The target is the sulfur carrier subunit of molybdopterin synthase from Bacillaceae, a small protein that delivers sulfur during molybdenum cofactor synthesis.

Target sequence: MVQILLFASLAQQAGTRKISLELDTPVTIEQVRDHLQNQLGQLTGIENALIAVNEEYADLTVEITKGDTIAFIPPVSGG

The site spans the target's strands and neighboring loops. It includes a hydrophobic patch (F7, L50, A52, I73), the charged R17 and E55, the aromatic Y57, and a C-terminal tail running from P74 to G79.

The binder is an 80-residue, three-helix miniprotein that starts as: GSSSEEESVEELLEKAKKAAADDIREMVAARAGLDDEDLESEEALEEYRRALNIAFRVLRSLAKQPNGAEILSKWLRAAQ

This is the structural model for those sequences.
């Protein structure tokens, strides 16, 4: 099981800041993002979000395992 | 100064931190039913602090990457 943290507009779109996913690990962050899009529908801005594994920046190729926390931090809207 | 073509990673990091803090503050205030300037609720302040700490750690981690300035710049531009 992996935990997803959604920030700012992503949390608003999803209706929650935290999501738990049961995935057949190891999976890449790209696969996790695809799962979120399928499960929650279109998440505007997620394709440009900064992604972190356990509070450290990660790119789409990074593999995750059970117990990891993945954060998606979308581009800020500015105003 | 050392910059000749673009902002330094340190300047980009400061911009990113401020922008993230503003977004998180507005998000927390909207969920708590507060104005974006007034974070009096204990729950709102705690949520804001937790989210901010995570965001700052991620941004600092990104700034340490060899291509951190490029990634930060793209992220800030995508916000338009």
């Amino acid at each position: 099981m992996v935990q997803i943290l959604l920030f700012a507009s992503l949390a608003q779109q999803a209706g929650t800041r935290k999501i738990s996913l049961e995935l057949d690990t190891p999976v890449t962050i790209e696969q996790v993002r695809d799962h979120l899009q399928n499960q929650l529908g279109q998440l505007t801005g997620i394709e440009n979000a900064l992604i972190a594994v356990n509070e450290e920046y990660a790119d789409l190729t990074v593999e995750i395992t059970k117990g990891d926390t993945i954060a998606f931090i979308p581009p800020v809207s500015g105003g | 100064g050392s910059s000749s073509e673009e902002e330094s990673v340190e300047e980009l990091l400061e911009k990113a931190k401020k922008a993230a803090a503003d977004d998180i503050r507005e998000m927390v205030a909207a969920r708590a039913g507060l104005d974006d300037e007034d974070l009096e609720s204990e729950e709102a302040l705690e949520e804001y602090r937790r989210a901010l700490n995570i965001a700052f750690r991620v941004l600092r981690s990104l700034a340490k990457q060899p291509n951190g300035a490029e990634i930060l710049s793209k992220w800030l531009r995508a916000a338009q």

Its first helix meets target F7, A8 and V76, its second crosses the patch toward target E55 and Y57, and its third sets W75 against the base of the target's tail. All structures and binding outcomes here come from computational prediction, not from measurement. Mutations always refer to the binder.

The first candidate, D23M+E47W+S61V+L62F, scores far below the starting design. No reliable pose emerges, so only the old contacts offer clues. Binder E47 forms a salt bridge with target R17, and binder S61 hydrogen-bonds to the backbone of target Y57. Replacing such polar groups with hydrophobic ones may be costly, but the four mutations cannot be separated.

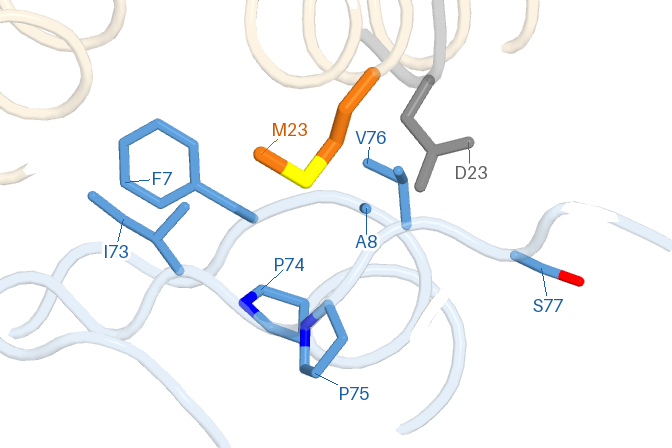
Close-up of D23M near target F7, A8 and V76, with the old side chain gray, the new one orange and target residues blue. In every panel, a dashed line is a polar contact in that particular model; only those that persist from model to model count as bonds in the text.

With A19R+D22V+M27Q+R31E, predicted affinity rises. Binder R19 reaches beyond target V76 to S77 and G78, while binder V22 and D23 both gain contact with target G78. Binder Q27 hydrogen-bonds to the backbone of target A8, which the methionine does not. R31E turns a like-charge encounter with target R17 into a salt bridge. Any of these could contribute, and all four mutations are carried forward in the best design so far.

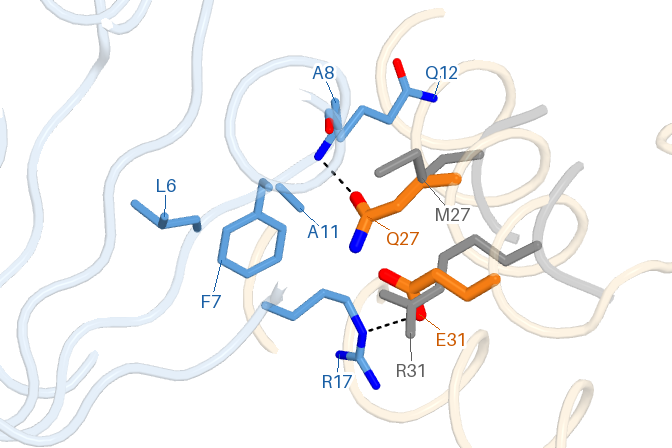
M27Q and R31E beside target F7, A8, A11 and R17.

R19E+Q27M+S61H+A78S is computed to be unfavorable. Binder E19 keeps only target V76, M27 lacks the hydrogen bond to target A8, and S78 loses target N48. Binder H61 preserves the bond to target Y57. Contacts with target G78 also disappear, so the result may reflect undoing much of the previous gain.

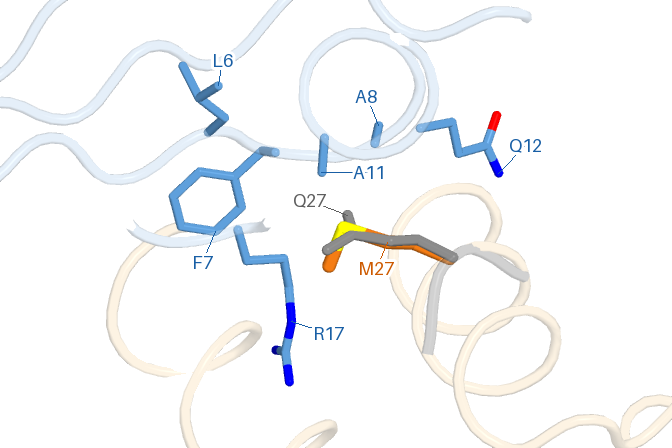
Q27M with target F7, A8, A11 and R17.

Predicted affinity falls with R19I+Q27L. Binder I19 only grazes target V76, and L27 gives up target F7 and A8, including the hydrogen bond. Binder D23 loses its bonds to the backbone of target S77 and G78, although binder A79 gains one to target S77. Aliphatic side chains seem a poor trade near these exposed backbone groups.

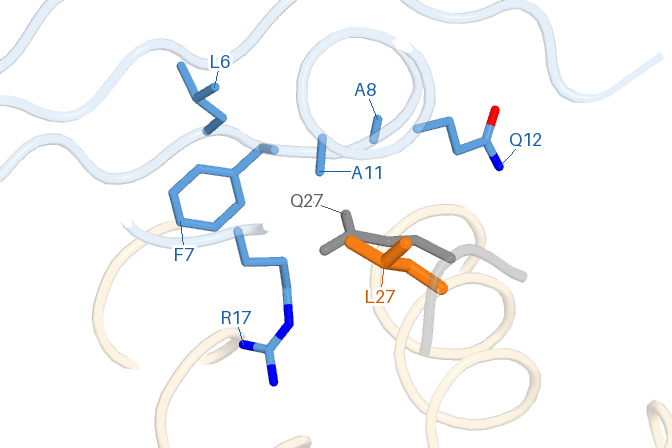
Q27L with target F7, A8, A11 and R17.

Q27M+S61A is predicted to diminish binding sharply. Binder M27 keeps the glutamine's neighbors but not its hydrogen bond to target A8, and binder A61 has no hydroxyl to offer the backbone of target Y57. Losing polar anchors on two helices at once could explain the size of the drop.

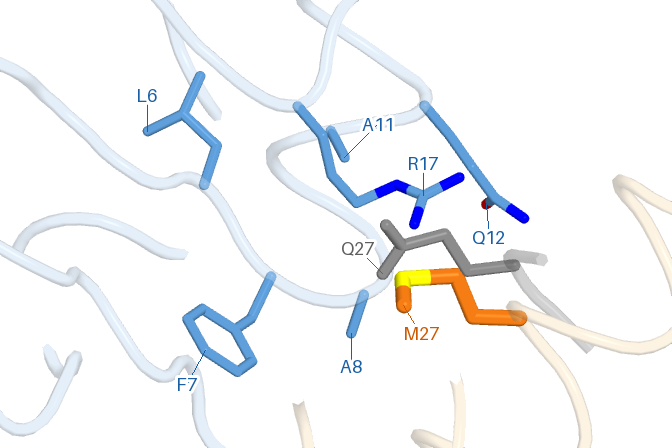
Q27M among target L6, F7, A8 and A11.

A20P+Q27H+A55F+I71V scores far below the best design so far. The binder shifts on the target: H27 now lies against target V76, and binder R19 leaves the tail. Proline may distort the first helix, and phenylalanine may not fit where binder A55 faces target F7 and I73, but neither is tested alone.

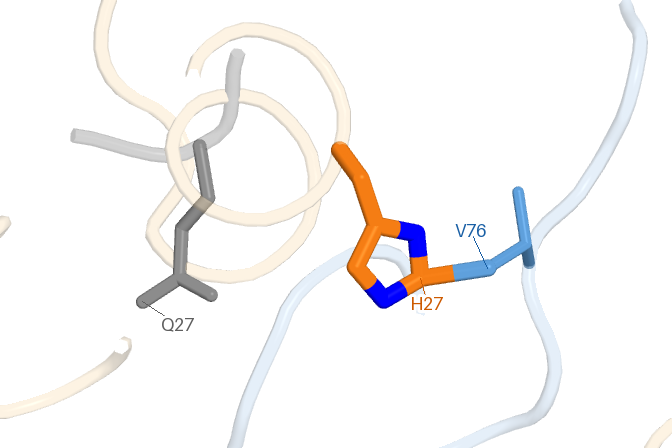
Q27H and target V76, with the old binder laid onto the new pose.

For R19N+Q27M+V58R+S61V, predicted affinity is much lower, and the binder cannot be placed with confidence. Binder V58 normally rests against target A52, E55 and I73, a partly hydrophobic spot that may have no room for arginine. The other mutations replace side chains that hold the tail or hydrogen-bond to the target's backbone.

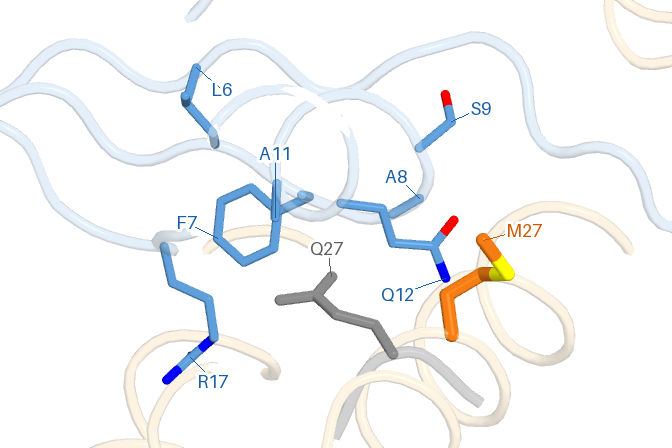
Q27M near target F7, A8, S9 and A11.

V22I+I24N is computed to be strongly unfavorable. Binder I22 loses the valine's contact with target G78, and binder R19 and D23 also let go of that glycine. Binder N24 hardly reaches target F7, whose nonpolar ring is probably better served by isoleucine. Either mutation could be responsible.

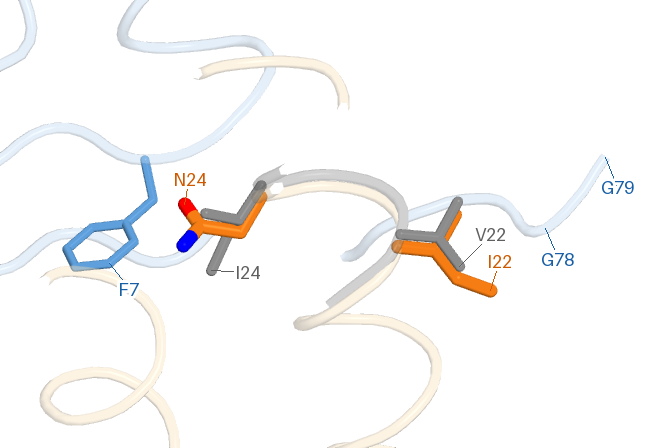
V22I and I24N with target F7, G78 and G79.

Predicted affinity falls steeply with A20R+E31D+L62M+A78F, and no dependable pose is found. Bulky residues replace the binder alanines beside target V76 and P75, the acid facing target R17 is shortened, and the leucine on target L50 and Y57 becomes a more flexible methionine. Crowding is plausible, but there are no new contacts to confirm it.

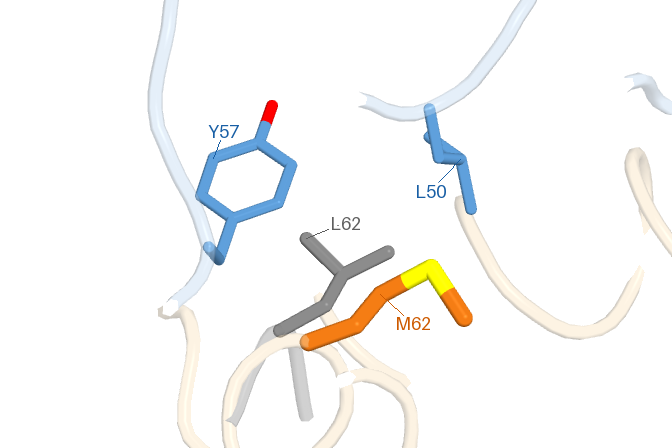
L62M beside target L50 and Y57.

E31L+E47L+A51Q+V58F is predicted to diminish binding greatly, again leaving the pose uncertain. Binder E31 and E47 both form salt bridges with target R17, and leucines would leave that charge without a binder partner. Phenylalanine may also overfill the space that binder V58 occupies.

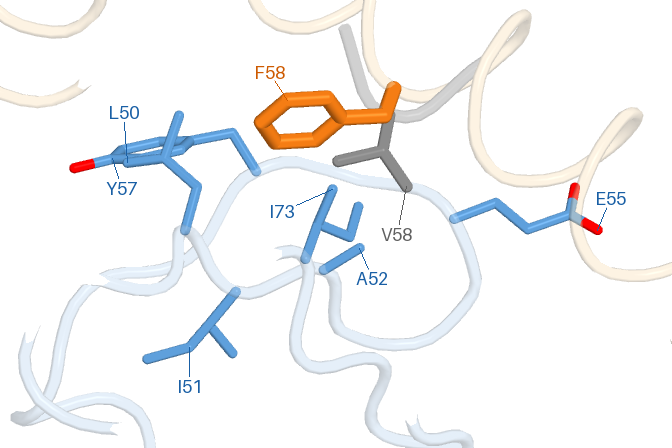
V58F with target L50, A52, E55 and I73.

E47T+A51L is predicted to boost binding. Where binder A51 only brushes target F7, leucine fits against target L5, F7 and R17. Binder T47 gives up a salt bridge to target R17, but binder E31 keeps its own, and binder Q27 gains a hydrogen bond to the backbone of target L6. Better cover of the hydrophobic strand probably outweighs the lost ion pair. Both mutations join the best design so far.

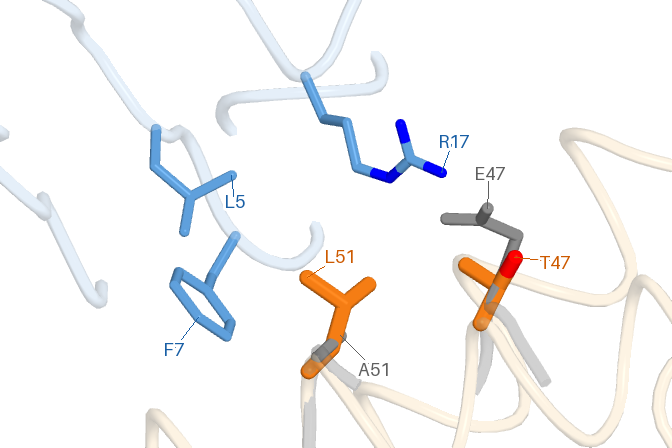
A51L and E47T with target L5, F7 and R17.

Against this updated design, D23E+L51Y scores far lower. Binder D23 hydrogen-bonds to target S77 and G78, whereas glutamate, one carbon longer, makes none of those bonds. Binder Y51 bonds to the backbone of target R17 but loses target L5. The loss of the tail bonds suggests that reach matters at position 23 even when charge is conserved.

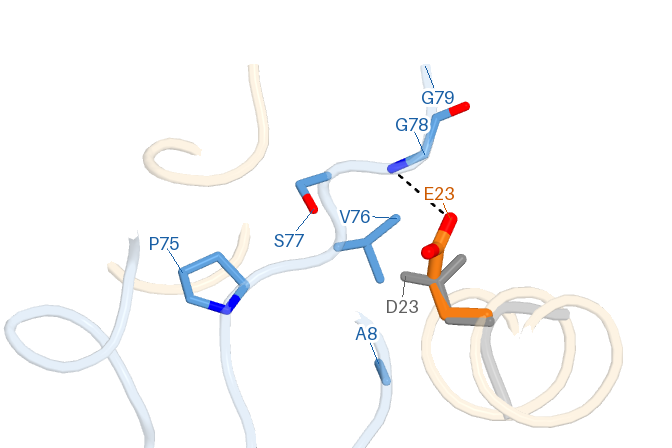
D23E with target A8, V76, S77 and G78.

A20L+L62I leaves predicted affinity essentially unchanged. Binder L20 adds packing against target I73 and V76, and I62 keeps target L50 and Y57. Elsewhere, binder R19 loses target V76 and binder L51 loses target L5. Gains and losses may cancel, and neither mutation is kept.

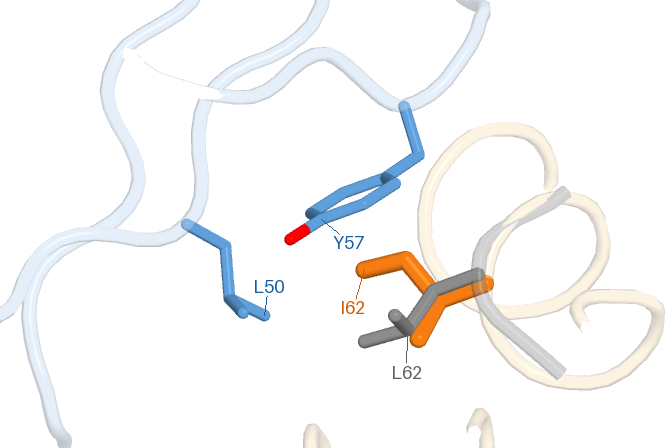
L62I beside target L50 and Y57.

With E31N+W75F, predicted affinity is far lower. Neutral N31 on the binder cannot form the remaining salt bridge to target R17. Binder F75 touches the same residues as tryptophan but lacks the ring NH that bonds to the backbone of target I73. Contacts with target G78 also vanish, so several losses may add up.

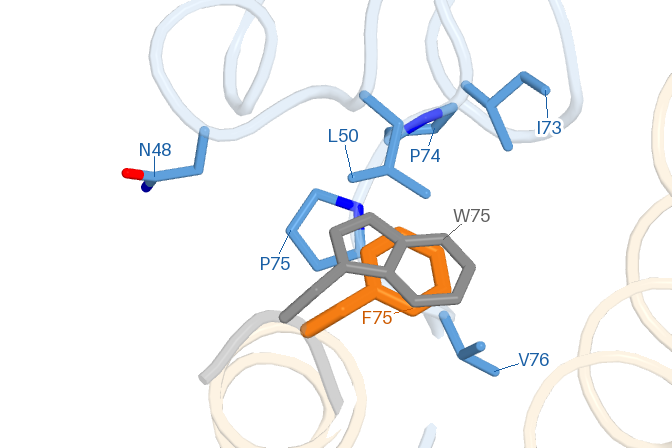
W75F among target L50, I73, P74, P75 and V76.

R19M+E31D+R57H+L59M scores below the best design so far. Binder M19 loses target S77 and G78, and H57 trades a salt bridge with target E55 for a hydrogen bond to its backbone. Binder D31 still pairs with target R17 and M59 adds packing on target L50, apparently too little to compensate for losing the arginines.

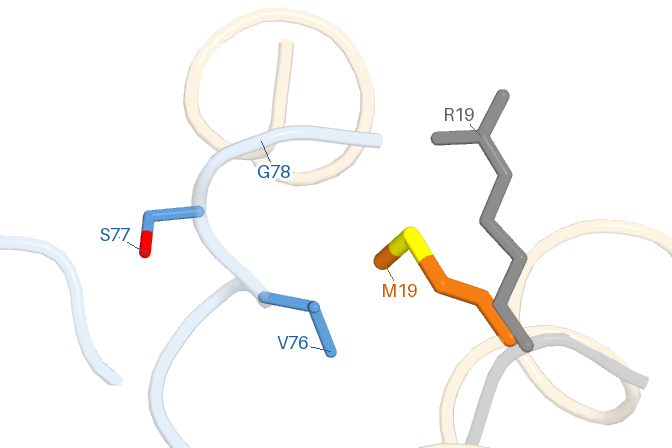
R19M with target V76, S77 and G78.

E26G+L62I is computed to be unfavorable. The direct contacts explain little, since binder position 26 only skims the target and I62 keeps the leucine's partners. Glycine may loosen the first helix, consistent with binder R19, V22 and D23 losing tail contacts, though a cost from L62I cannot be excluded.

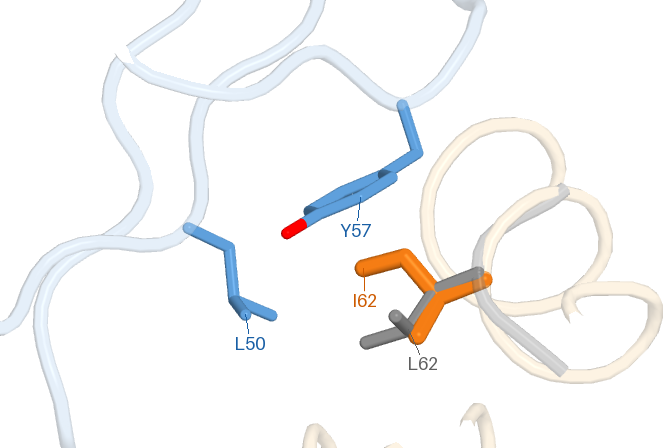
L62I with target L50 and Y57.

Predicted affinity falls a long way with L51W+R57Y+Q65W+A79M. Binder W51 extends to target L6 and K18, M79 reaches target S77, and W65 stays on target Y57. However, binder Y57 cannot form the salt bridge to target E55, and binder Q27 loses its bond to target L6. Broader contact does not appear to replace well-matched polar interactions.

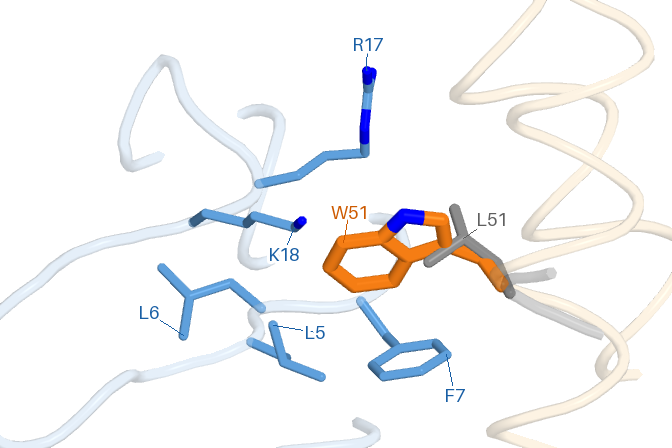
L51W with target L5, L6, F7, R17 and K18.

D23H+I71F is predicted to diminish binding. Binder H23 retains a hydrogen bond to the backbone of target S77 but loses those to its side chain and to target G78. Binder F71, despite its size, no longer rests on target Y57. Either loss could matter.

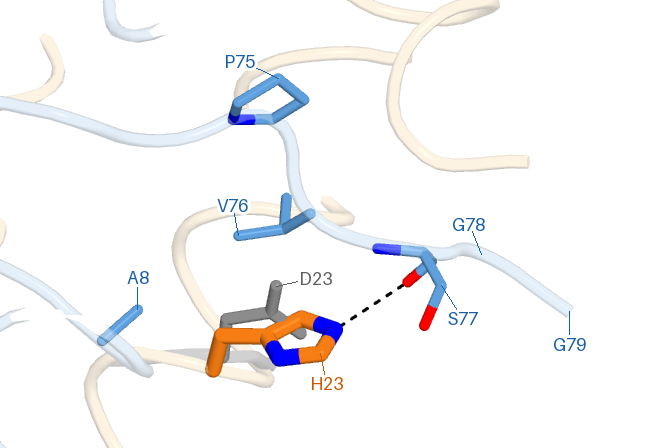
D23H with target V76, S77 and G78.

For A20I+W75F, predicted affinity is lower. Binder I20 gains packing on target I73 and V76, much as leucine does, while F75 again lacks the hydrogen bond to target I73. Both candidates containing W75F lose ground, which suggests that this bond is useful, although the mutation is never isolated.

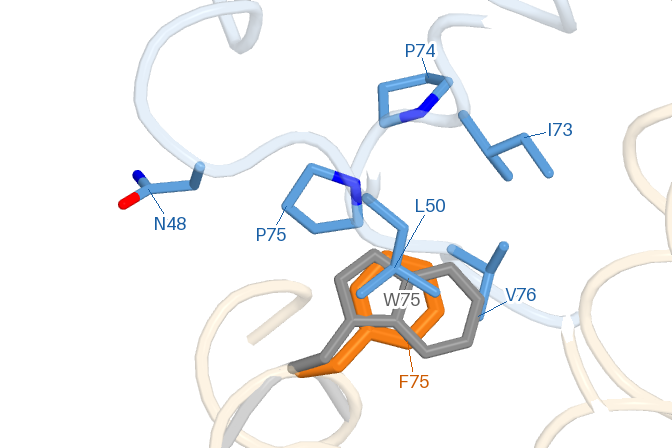
W75F beside target L50, I73, P74 and V76.

The best design overall carries A19R+D22V+M27Q+R31E+E47T+A51L. It scores far above the start, and its interface is predicted with confidence.

Final sequence: GSSSEEESVEELLEKAKKRAAVDIREQVAAEAGLDDEDLESEEALETYRRLLNIAFRVLRSLAKQPNGAEILSKWLRAAQ

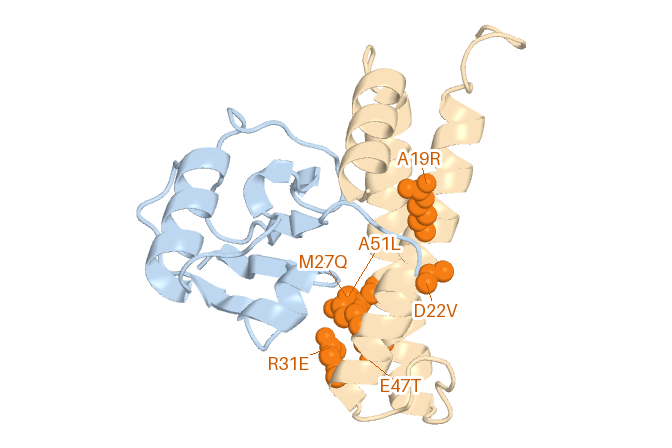
The whole final complex, with the target pale blue, the binder pale orange and side chains that differ from the start as orange spheres.

Because every candidate combines mutations, preferences at single positions remain inferences. The predictions favor a hydrophobic center of moderately sized side chains: binder I24, L51 and I54 around target F7, binder V58 on target A52 and I73, and binder L62 and I71 against target Y57. Binder W75 both packs at the base of the tail and hydrogen-bonds to the target's backbone.

Around that center, they favor precisely placed polar groups. Binder Q27 and S61 bond to exposed target backbone, while the short acid D23, supported by R19 and V22, holds the target's tail. Charges are best matched, with binder E31 facing target R17 and binder R57 facing target E55. The predictions disfavor replacing these polar anchors with hydrophobic residues, leaving target R17 without an acid, enlarging binder position 58, adding aromatic bulk at binder position 51, or putting proline or glycine into the first helix.